# Mutating a helical minibinder against octanoyltransferase

The target surface covered by the binder consisted of short helices and neighbouring loops, where aliphatic side chains lay among polar residues and several aspartates. It belonged to the octanoyltransferase of Vesicomyosocius okutanii subsp. Calyptogena okutanii, and the binder was a helical miniprotein of 82 residues.

Target sequence: MRVINLGRQDYLNIWDKMKTFTNTRDKNTKDELWIVEHNPVFTQGVSSKPEHILSNTDIPIVQTDRGGQVTYHGPGQVIIYCLFDLKRLGMGVKRIIEIIENSIIDLLRTYTIKAHLKSGAPGVYIDNAKIAALGLRIKQSRIYHGLSLNIDMDLSPFIQINPCGYQNLKVTQLCDLTDSRDTLNIIAKKLSQILINYVSRNRH

Starting binder sequence: DALRRVLRAVREARRQLRVGREAAEGGDLNAFLRKLIRYVRALIELGRENPNYPRIQEFVRQEARRAGRLARREIREARRRQ

The predicted pose of the binder on its target:
């Protein structure tokens, strides 16, 4: 599996690259993890509704093909896009989601942070606050999109959205929960290695 | 509207705080603290202008706690460099 750190990327450009990679990959193409950050953007998944954006905004809004509802990406949020062939891995999408969730929980444990999942509320949580989100697109047993993890970002754009529809979303981030000075790149490398280890353990 | 203008002001103050934090790493703690005070003032104004908006009140409380943590951390780091 290849890990590629692409740095700060425009959302539309990297989304196009993910689609191209997924459409053109073959049985010999290794799976990839792409580590990125985005300039401020609201992204809407296929389940999103217009009322989930609560106010006018200067932040661009992009309708995407990933699962889920509206979320926010911006500087200081680690993004890892997972470009996997599920047939070759011998895994279903449910197992990949579990691997992503467990990898985030295991990473946070290395900072002595206890995280959990919520039934009916996708994402990774600390108490009642969301620290990470997931969303995937499945096409012909290949996946793209992935995870976001809040590290040291401006959380104010989250005030402008309500992706659950009925309850206020609370968000948090790693820098508010630990005194670690690990950089965003160090954290992304740790998380990608945990992901690789989980994927390797589930292959024979 | 008024929420949009205040949020823009908070985002700009936070951007300036990031610049001030870099200056503190270069030894200019006072530049950092001045920008932190500006950020806290923007947060107070956001809360004052939106008293009946629970998401804003929670955000303001969360960021005020973060501002305090940042100030203590940078003061501690500046003392270690002396």
């Amino acid at each position: 599996m290849r890990v590629i750190n692409l740095g700060r990327q425009d959302y539309l450009n990297i989304w196009d690259k993910m689609k191209t990679f997924t459409n053109t990959r073959d049985k010999n193409t290794k799976d990839e993890l792409w580590i990125v950050e985005h300039n401020p953007v609201f992204t809407q998944g296929v389940s999103s509704k217009p009322e989930h954006i609560l106010s006018n905004t200067d932040i661009p809004i992009v309708q995407t093909d990933r699962g889920g509802q509206v979320t926010y990406h911006g500087p200081g949020q680690v993004i890892i896009y997972c470009l996997f062939d599920l047939k070759r891995l011998g895994m279903g999408v449910k197992r990949i989601i579990e691997i992503i969730e467990n990898s985030i929980i295991d990473l946070l444990r290395t900072y002595t942070i206890k995280a959990h999942l919520k039934s009916g509320a996708p994402g990774v949580y600390i108490d009642n606050a969301k620290i990470a989100a997931l969303g995937l697109r499945i096409k012909q047993s290949r996946i793209y999109h992935g995870l976001s993890l809040n590290i040291d970002m401006d959380l104010s754009p989250f005030i402008q959205i309500n992706p659950c529809g009925y309850q206020n979303l609370k968000v948090t981030q790693l820098c508010d929960l630990t005194d670690s000075r690990d950089t965003l790149n160090i954290i992304a490398k740790k998380l990608s290695q945990i992901l690789i280890n989980y994927v390797s353990r589930n292959r024979h | 509207d008024a929420l949009r203008r205040v949020l823009r002001a908070v985002r700009e103050a936070r951007r300036q705080l990031r610049v001030g934090r870099e200056a503190a790493e270069g030894g200019d703690l006072n530049a950092f603290l001045r920008k932190l005070i500006r950020y806290v003032r923007a947060l107070i104004e956001l809360g004052r202008e939106n008293p009946n908006y629970p998401r804003i009140q929670e955000f303001v409380r969360q960021e005020a706690r973060r501002a305090g943590r940042l100030a203590r951390r940078e003061i501690r780091e500046a003392r270690r460099r002396q």

All structures and changes in binding were computed, and none was measured. Each variant was made from the best design so far, called the incumbent, and compared with it. Mutations always refer to the binder.

## Variant 1: Arg4Gln

With Arg4Gln, affinity for the target was predicted to stay about the same. The mutation replaced a positive side chain in helix 1 with a neutral amide. Neither the starting design nor the variant could be placed reliably on the target, so there were no contacts to compare. The mutation was dropped.

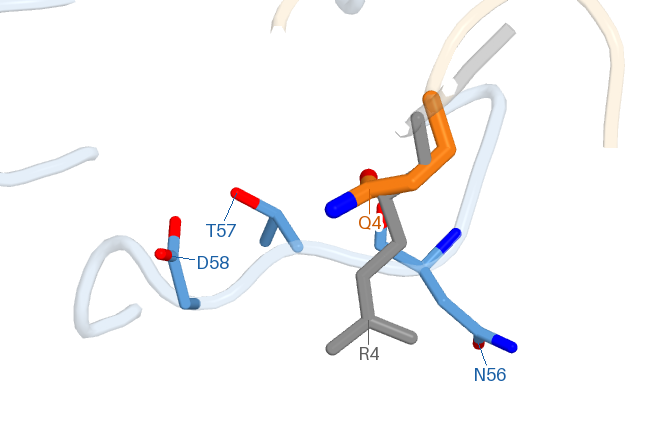
Arg4Gln near target Asn56, Thr57 and Asp58, with the old side chain in gray, the new one in orange and target residues in blue. Dashes in these pictures mark polar contacts in a single prediction; only those that persist from model to model count as bonds in the text.

## Variant 2: Arg11Tyr

The Arg11Tyr mutation compromised predicted affinity. A flexible cation in helix 1 became an uncharged aromatic residue. Losing that charge may have been costly against an aspartate-rich surface, but the placement of both designs was too uncertain to say. Arg11 stayed.

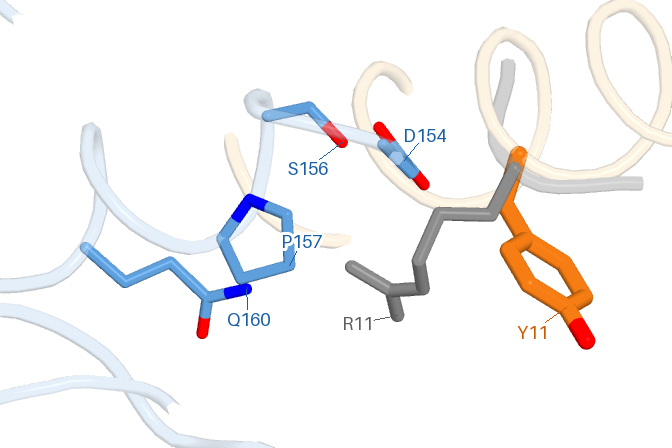
Arg11Tyr with target Asp154, Ser156, Pro157 and Gln160.

## Variant 3: Leu7Ile

Leu7Ile was assessed, and the modelled binder performed like the incumbent. This helix 1 mutation kept the size and hydrophobicity of the side chain while moving its branch closer to the backbone. The binding mode remained unresolved, and the starting design was retained.

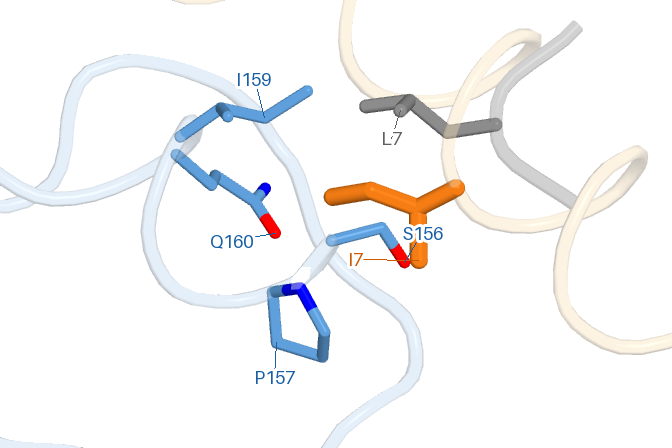
Leu7Ile with target Ser156, Pro157, Ile159 and Gln160.

## Variant 4: Gly68Ile

After Gly68Ile, affinity was expected to hold roughly level. Glycine in helix 3 gave way to a bulky hydrophobic residue, but the isoleucine found no consistent partner on the target, which may explain the lack of effect. It was not carried forward.

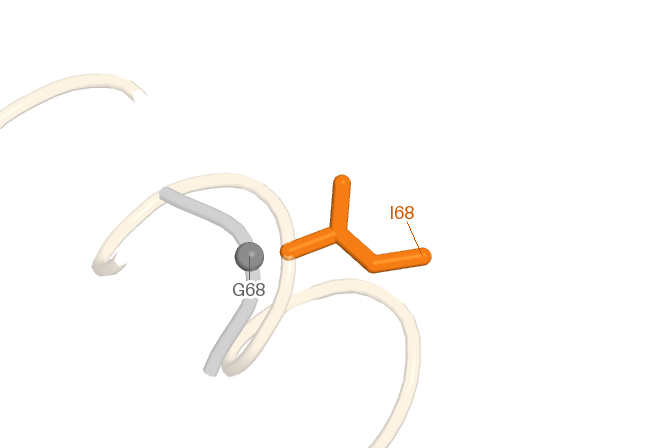
Gly68Ile, with no target residue close enough to be drawn.

## Variant 5: Arg4Gln and Val60Leu

Together, Arg4Gln and Val60Leu left predicted affinity essentially unchanged. The pair removed a charge from helix 1 and lengthened an aliphatic side chain in helix 3. No dependable binding geometry emerged before or after, and neither mutation was kept.

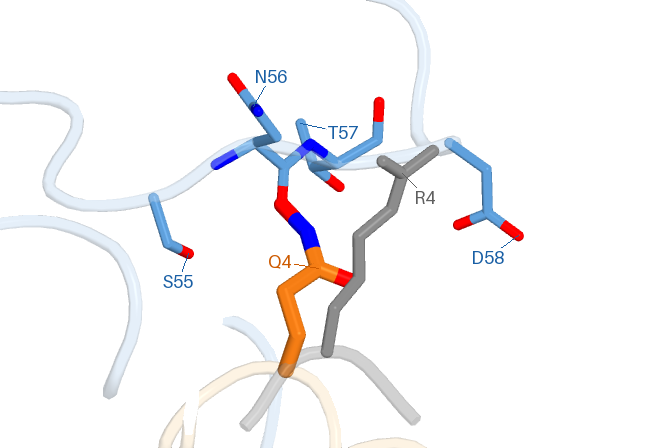
Arg4Gln with target Ser55, Asn56, Thr57 and Asp58.

## Variant 6: Gln16Glu and Ala31Leu

Gln16Glu and Ala31Leu were assessed together, and the binder was predicted to outperform the incumbent. Where the starting design had lacked a settled placement, this one could be positioned on the target. Yet neither Glu16 in helix 1 nor Leu31 in helix 2 touched the target consistently, so direct contacts did not explain the gain.

Glutamate might have paired with nearby binder arginines, or leucine might have filled out the helical bundle, but their effects were not separated. The double mutant became the incumbent.

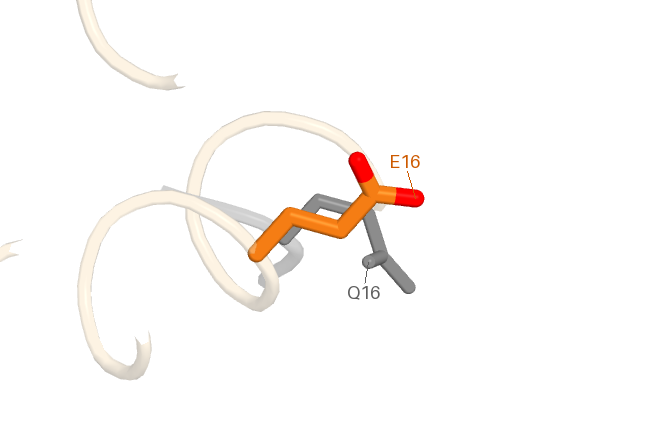
Gln16Glu, with no target residue near enough to be shown.

## Variant 7: Arg4Gln

With Arg4Gln on the new incumbent, affinity was predicted to increase. Both arginine and glutamine only grazed the target loop at Asn56, Thr57 and Asp58. Elsewhere, binder Arg55 came to rest against target Leu54, while binder Phe59 lost contact with target Leu155.

The local contacts offered no explanation, although a small shift of the whole binder may have contributed. The same mutation had been neutral in the starting design, suggesting that it mattered only once the binder had a defined seat. Gln4 was carried forward with Glu16 and Leu31.

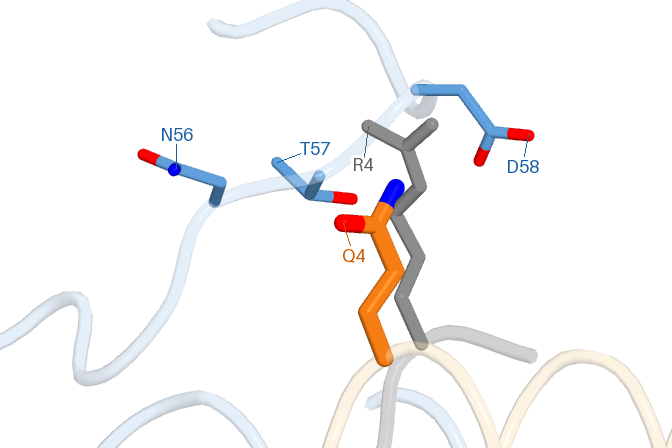
Arg4Gln beside target Asn56, Thr57 and Asp58.

## Variant 8: Leu7Phe

The Leu7Phe mutation made little difference to predicted affinity. Leucine had lain against target Ser156, Ile159 and Gln160. The larger ring kept Ser156 and Gln160 and reached Ile59 and Pro157, but gave up Ile159. Binder Val6 picked up target Ile159 as binder Leu3 lost it. The ring seemed to redistribute the packing without improving it, and Leu7 was retained.

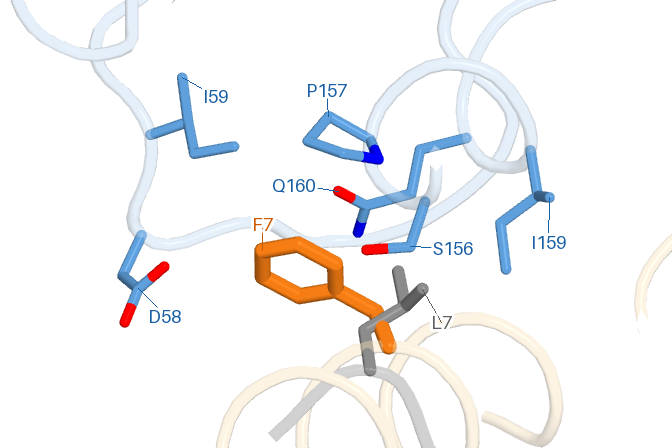
Leu7Phe with target Ile59, Ser156, Pro157, Ile159 and Gln160.

## Variant 9: Phe59Leu

When Phe59Leu was assessed, the modelled binder underperformed the incumbent. Both side chains reached from helix 3 to target Ser156 and Ile159. However, binder Leu3 and Arg55 lost their packing against Ile159, and Arg55 lost its hydrogen bond to the backbone of target Ile161.

New contacts elsewhere, including a salt bridge from binder Glu25 to target Arg181, did not compensate. The broad aromatic ring probably supported the surrounding interface better than leucine could. Phe59 stayed.

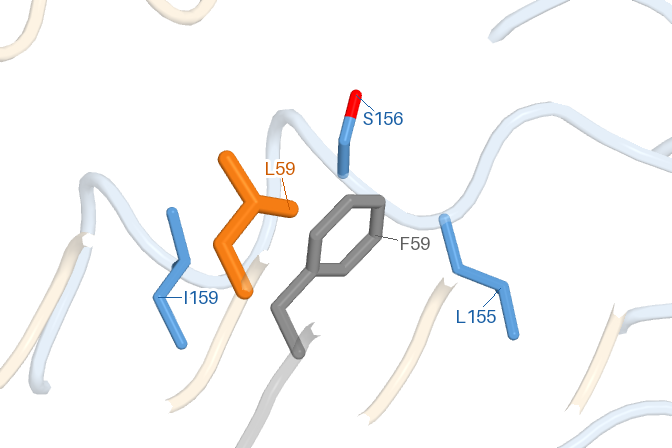
Phe59Leu with target Leu155, Ser156 and Ile159.

## Variant 10: Arg73Thr

Following Arg73Thr, affinity was expected to stay put. Arg73 in helix 3 had sat near the like charge of target Arg181, whereas threonine made no lasting contact. Binder Arg14 gained a salt bridge to target Asp152, but binder Leu3 and Leu7 each lost some packing. Any relief from repulsion may have been offset by those losses, and the incumbent stood.

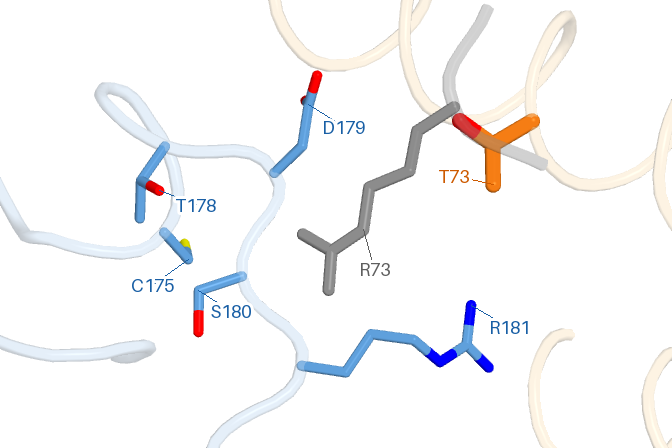
Arg73Thr with target Cys175, Thr178, Asp179 and Arg181.

## Variant 11: Arg55His

The Arg55His mutation weakened predicted binding. From helix 3, arginine had lain against target Leu54, Ile159 and Asn168, while hydrogen bonding to Asn168 and to the backbones of Ile159 and Ile161. With histidine, the binder could no longer be placed with confidence.

Histidine is shorter, usually neutral and has fewer hydrogen bond donors, so it probably could not span the same set of acceptors. Arg55 was kept.

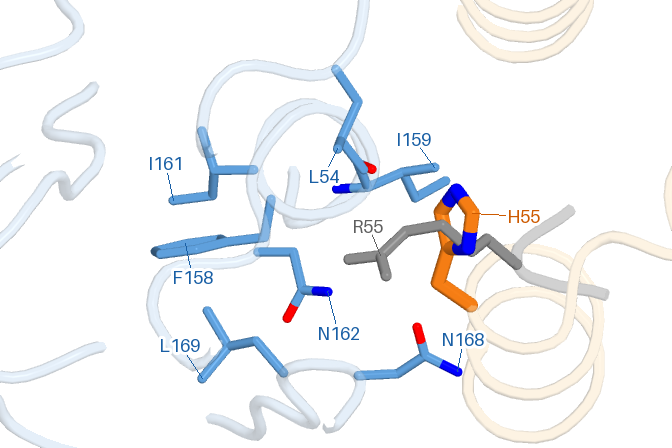
Arg55His with target Leu54, Ile159, Ile161 and Asn168.

## Variant 12: Arg21Asn

On assessment, Arg21Asn fell below the incumbent in predicted affinity. Arg21 in helix 1 had formed a salt bridge with target Asp152, and the short, neutral asparagine had no stable partner. The bridge between binder Arg11 and target Asp58 also disappeared, although binder Arg73 gained one with target Asp179. Reaching Asp152 appeared to need length and positive charge, and the mutation was discarded.

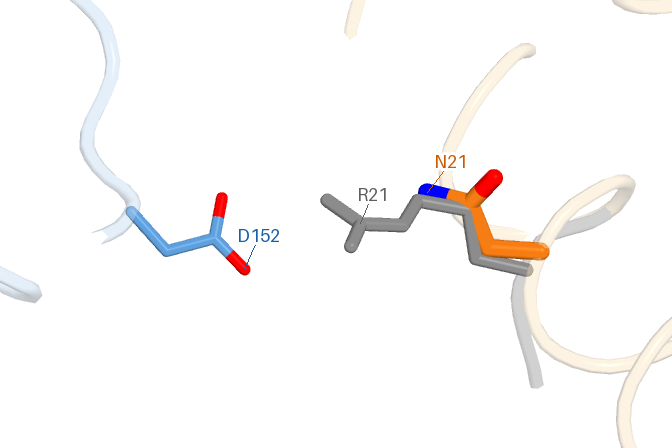
Arg21Asn with target Asp152.

## Variant 13: Phe59Ser

With Phe59Ser, affinity was predicted to fall sharply. The ring that had covered target Ser156 and Ile159 became a small polar side chain, and the binder lost its well-defined placement. Leucine had already been a step down here, so the series suggested that the position depended on hydrophobic bulk, which leucine supplied in part and serine hardly at all. Phe59 remained.

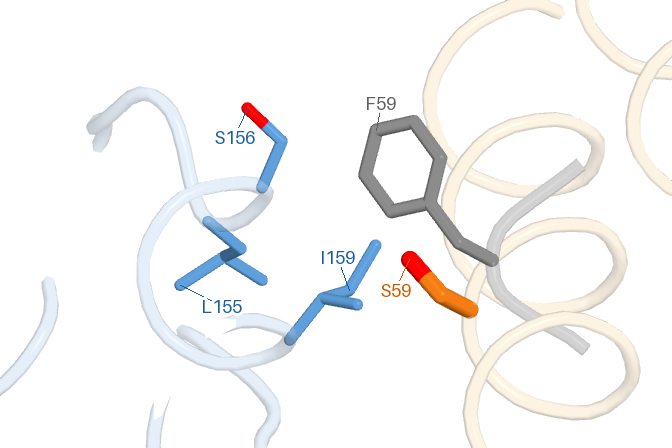
Phe59Ser with target Leu155, Ser156 and Ile159.

## Variant 14: Leu7Ile

The Leu7Ile mutation greatly boosted predicted affinity. Isoleucine kept the contacts of leucine with target Ser156, Ile159 and Gln160, and added Pro157. Along helix 1, binder Leu3 gained packing with target Leu54, Val6 met target Ile159, and Arg8 formed a salt bridge with target Asp58. Binder Arg14 lost its bridge to target Asp154.

Unlike phenylalanine, isoleucine reached Pro157 without surrendering Ile159, so its shape may have seated the helix more snugly. Its neutral result in the starting design implied that the benefit relied on the mutations adopted since. This variant became the incumbent.

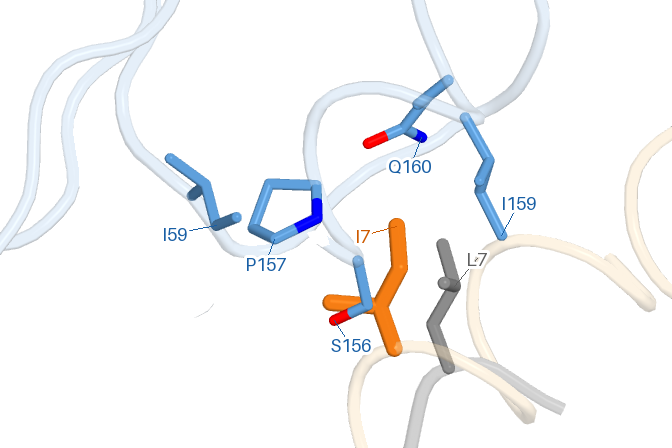
Leu7Ile with target Ile59, Ser156, Pro157, Ile159 and Gln160.

## Variant 15: Arg66Gln

Arg66Gln was assessed, and computed binding was comparable to that of the incumbent. Arginine in helix 3 had both leaned on target Asp176 and formed a salt bridge with it, while glutamine kept only the packing. Binder Gln62 gained a hydrogen bond to the backbone of target Val171, and binder Glu63 came near the like charge of Asp176. The bridge appeared dispensable or compensated, but the mutation was not adopted.

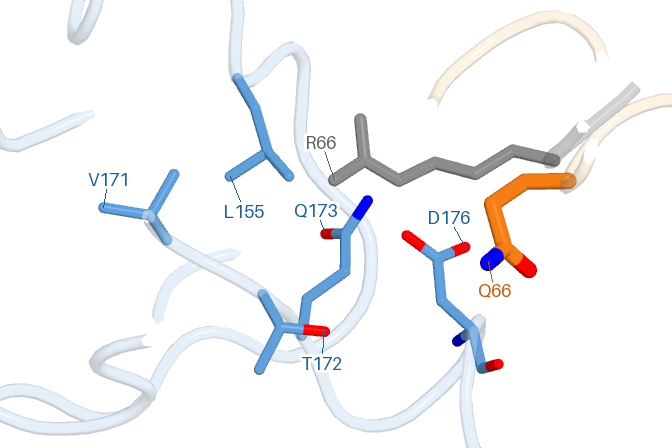
Arg66Gln with target Leu155, Val171, Gln173 and Asp176.

## Variant 16: Arg69Tyr

After Arg69Tyr, affinity was expected to drop steeply. Arginine in helix 3 had donated a hydrogen bond to the backbone of target Asp176. Tyrosine pressed against Asp176 and Leu177 and bonded to the backbones of Leu177 and Thr178.

Helix 1 gained salt bridges, but binder Leu3, Val6 and Ile7 lost their respective contacts with target Leu54, Ile159 and Pro157, the very packing that had arrived with Leu7Ile. Accommodating the rigid ring may have shifted the binder away from a more valuable fit. Arg69 was retained.

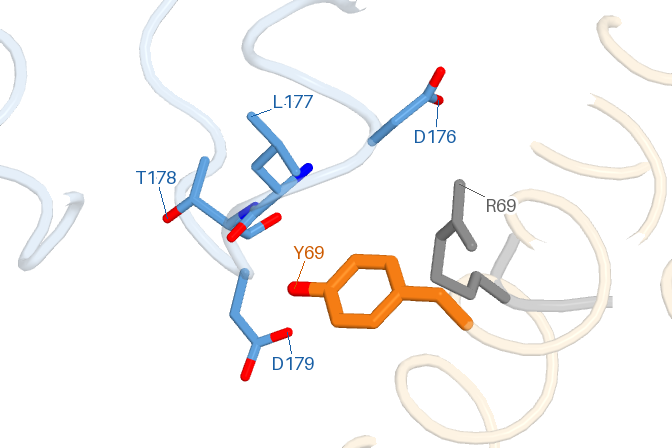
Arg69Tyr with target Asp176, Leu177, Thr178 and Asp179.

## Variant 17: Gln4Ala

The Gln4Ala mutation probably compromised predicted affinity, although the result was uncertain. In the incumbent, Gln4 hydrogen bonded to the backbone of target Asn56, whereas alanine merely brushed Ser55, Asn56 and Gln160. Binder Val6 lost target Ile159, Arg8 lost its bridge to target Asp58, and Arg55 changed some of its hydrogen bonding partners. The amide may have helped to tether the start of helix 1, and Gln4 stayed.

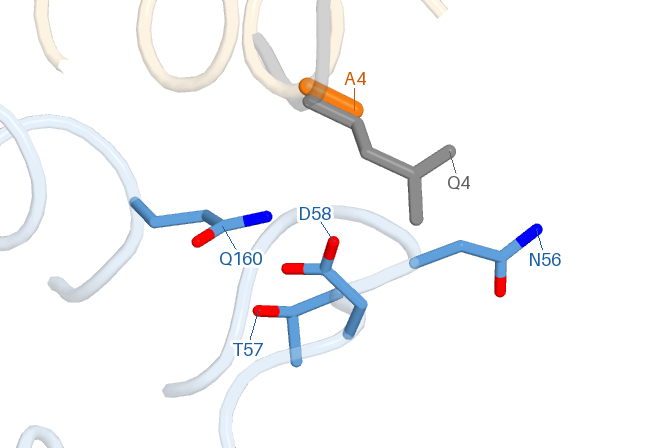
Gln4Ala with target Asn56, Thr57, Asp58 and Gln160.

## The final design: Arg4Gln, Leu7Ile, Gln16Glu and Ala31Leu

Variant 14 was the best design overall. It was predicted to bind far better than the starting design, and its interface was modelled with moderate confidence.

Final binder sequence: DALQRVIRAVREARRELRVGREAAEGGDLNLFLRKLIRYVRALIELGRENPNYPRIQEFVRQEARRAGRLARREIREARRRQ

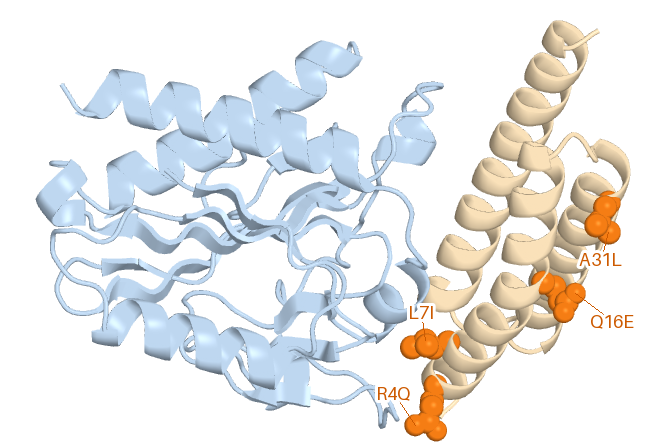
The whole final complex, with the target in pale blue, the binder in pale orange and the side chains that differ from the start as orange spheres.

## What this target wanted from a binder

The predictions favored a hydrophobic centre, formed by binder helices 1 and 3, over the target helix around Ser156 and Ile159. Isoleucine suited binder position 7 better than leucine or phenylalanine, with Leu3, Val6 and Val10 packing alongside. Position 59 did best with phenylalanine.

Around that centre, they favored long, positive side chains at particular sites: binder Arg55 for the target backbone at Ile159 and Ile161, and Arg21 for target Asp152. Arginine was also preferred to tyrosine at position 11, which paired with target Asp58 in the final complex, and at position 69. Charge was not equally valuable everywhere, since Arg66 and Arg73 each tolerated a neutral replacement. At position 4, glutamine, able to reach the backbone of target Asn56, appeared to be the best choice tried.

The gains at positions 4 and 7 were seen only with Glu16 and Leu31 present, so the predictions supported keeping that pair even though neither held a target contact. They argued against shrinking Phe59, shortening Arg21 or Arg55, and adding a bulky ring at position 69, where extra local contacts came with a loss of central packing.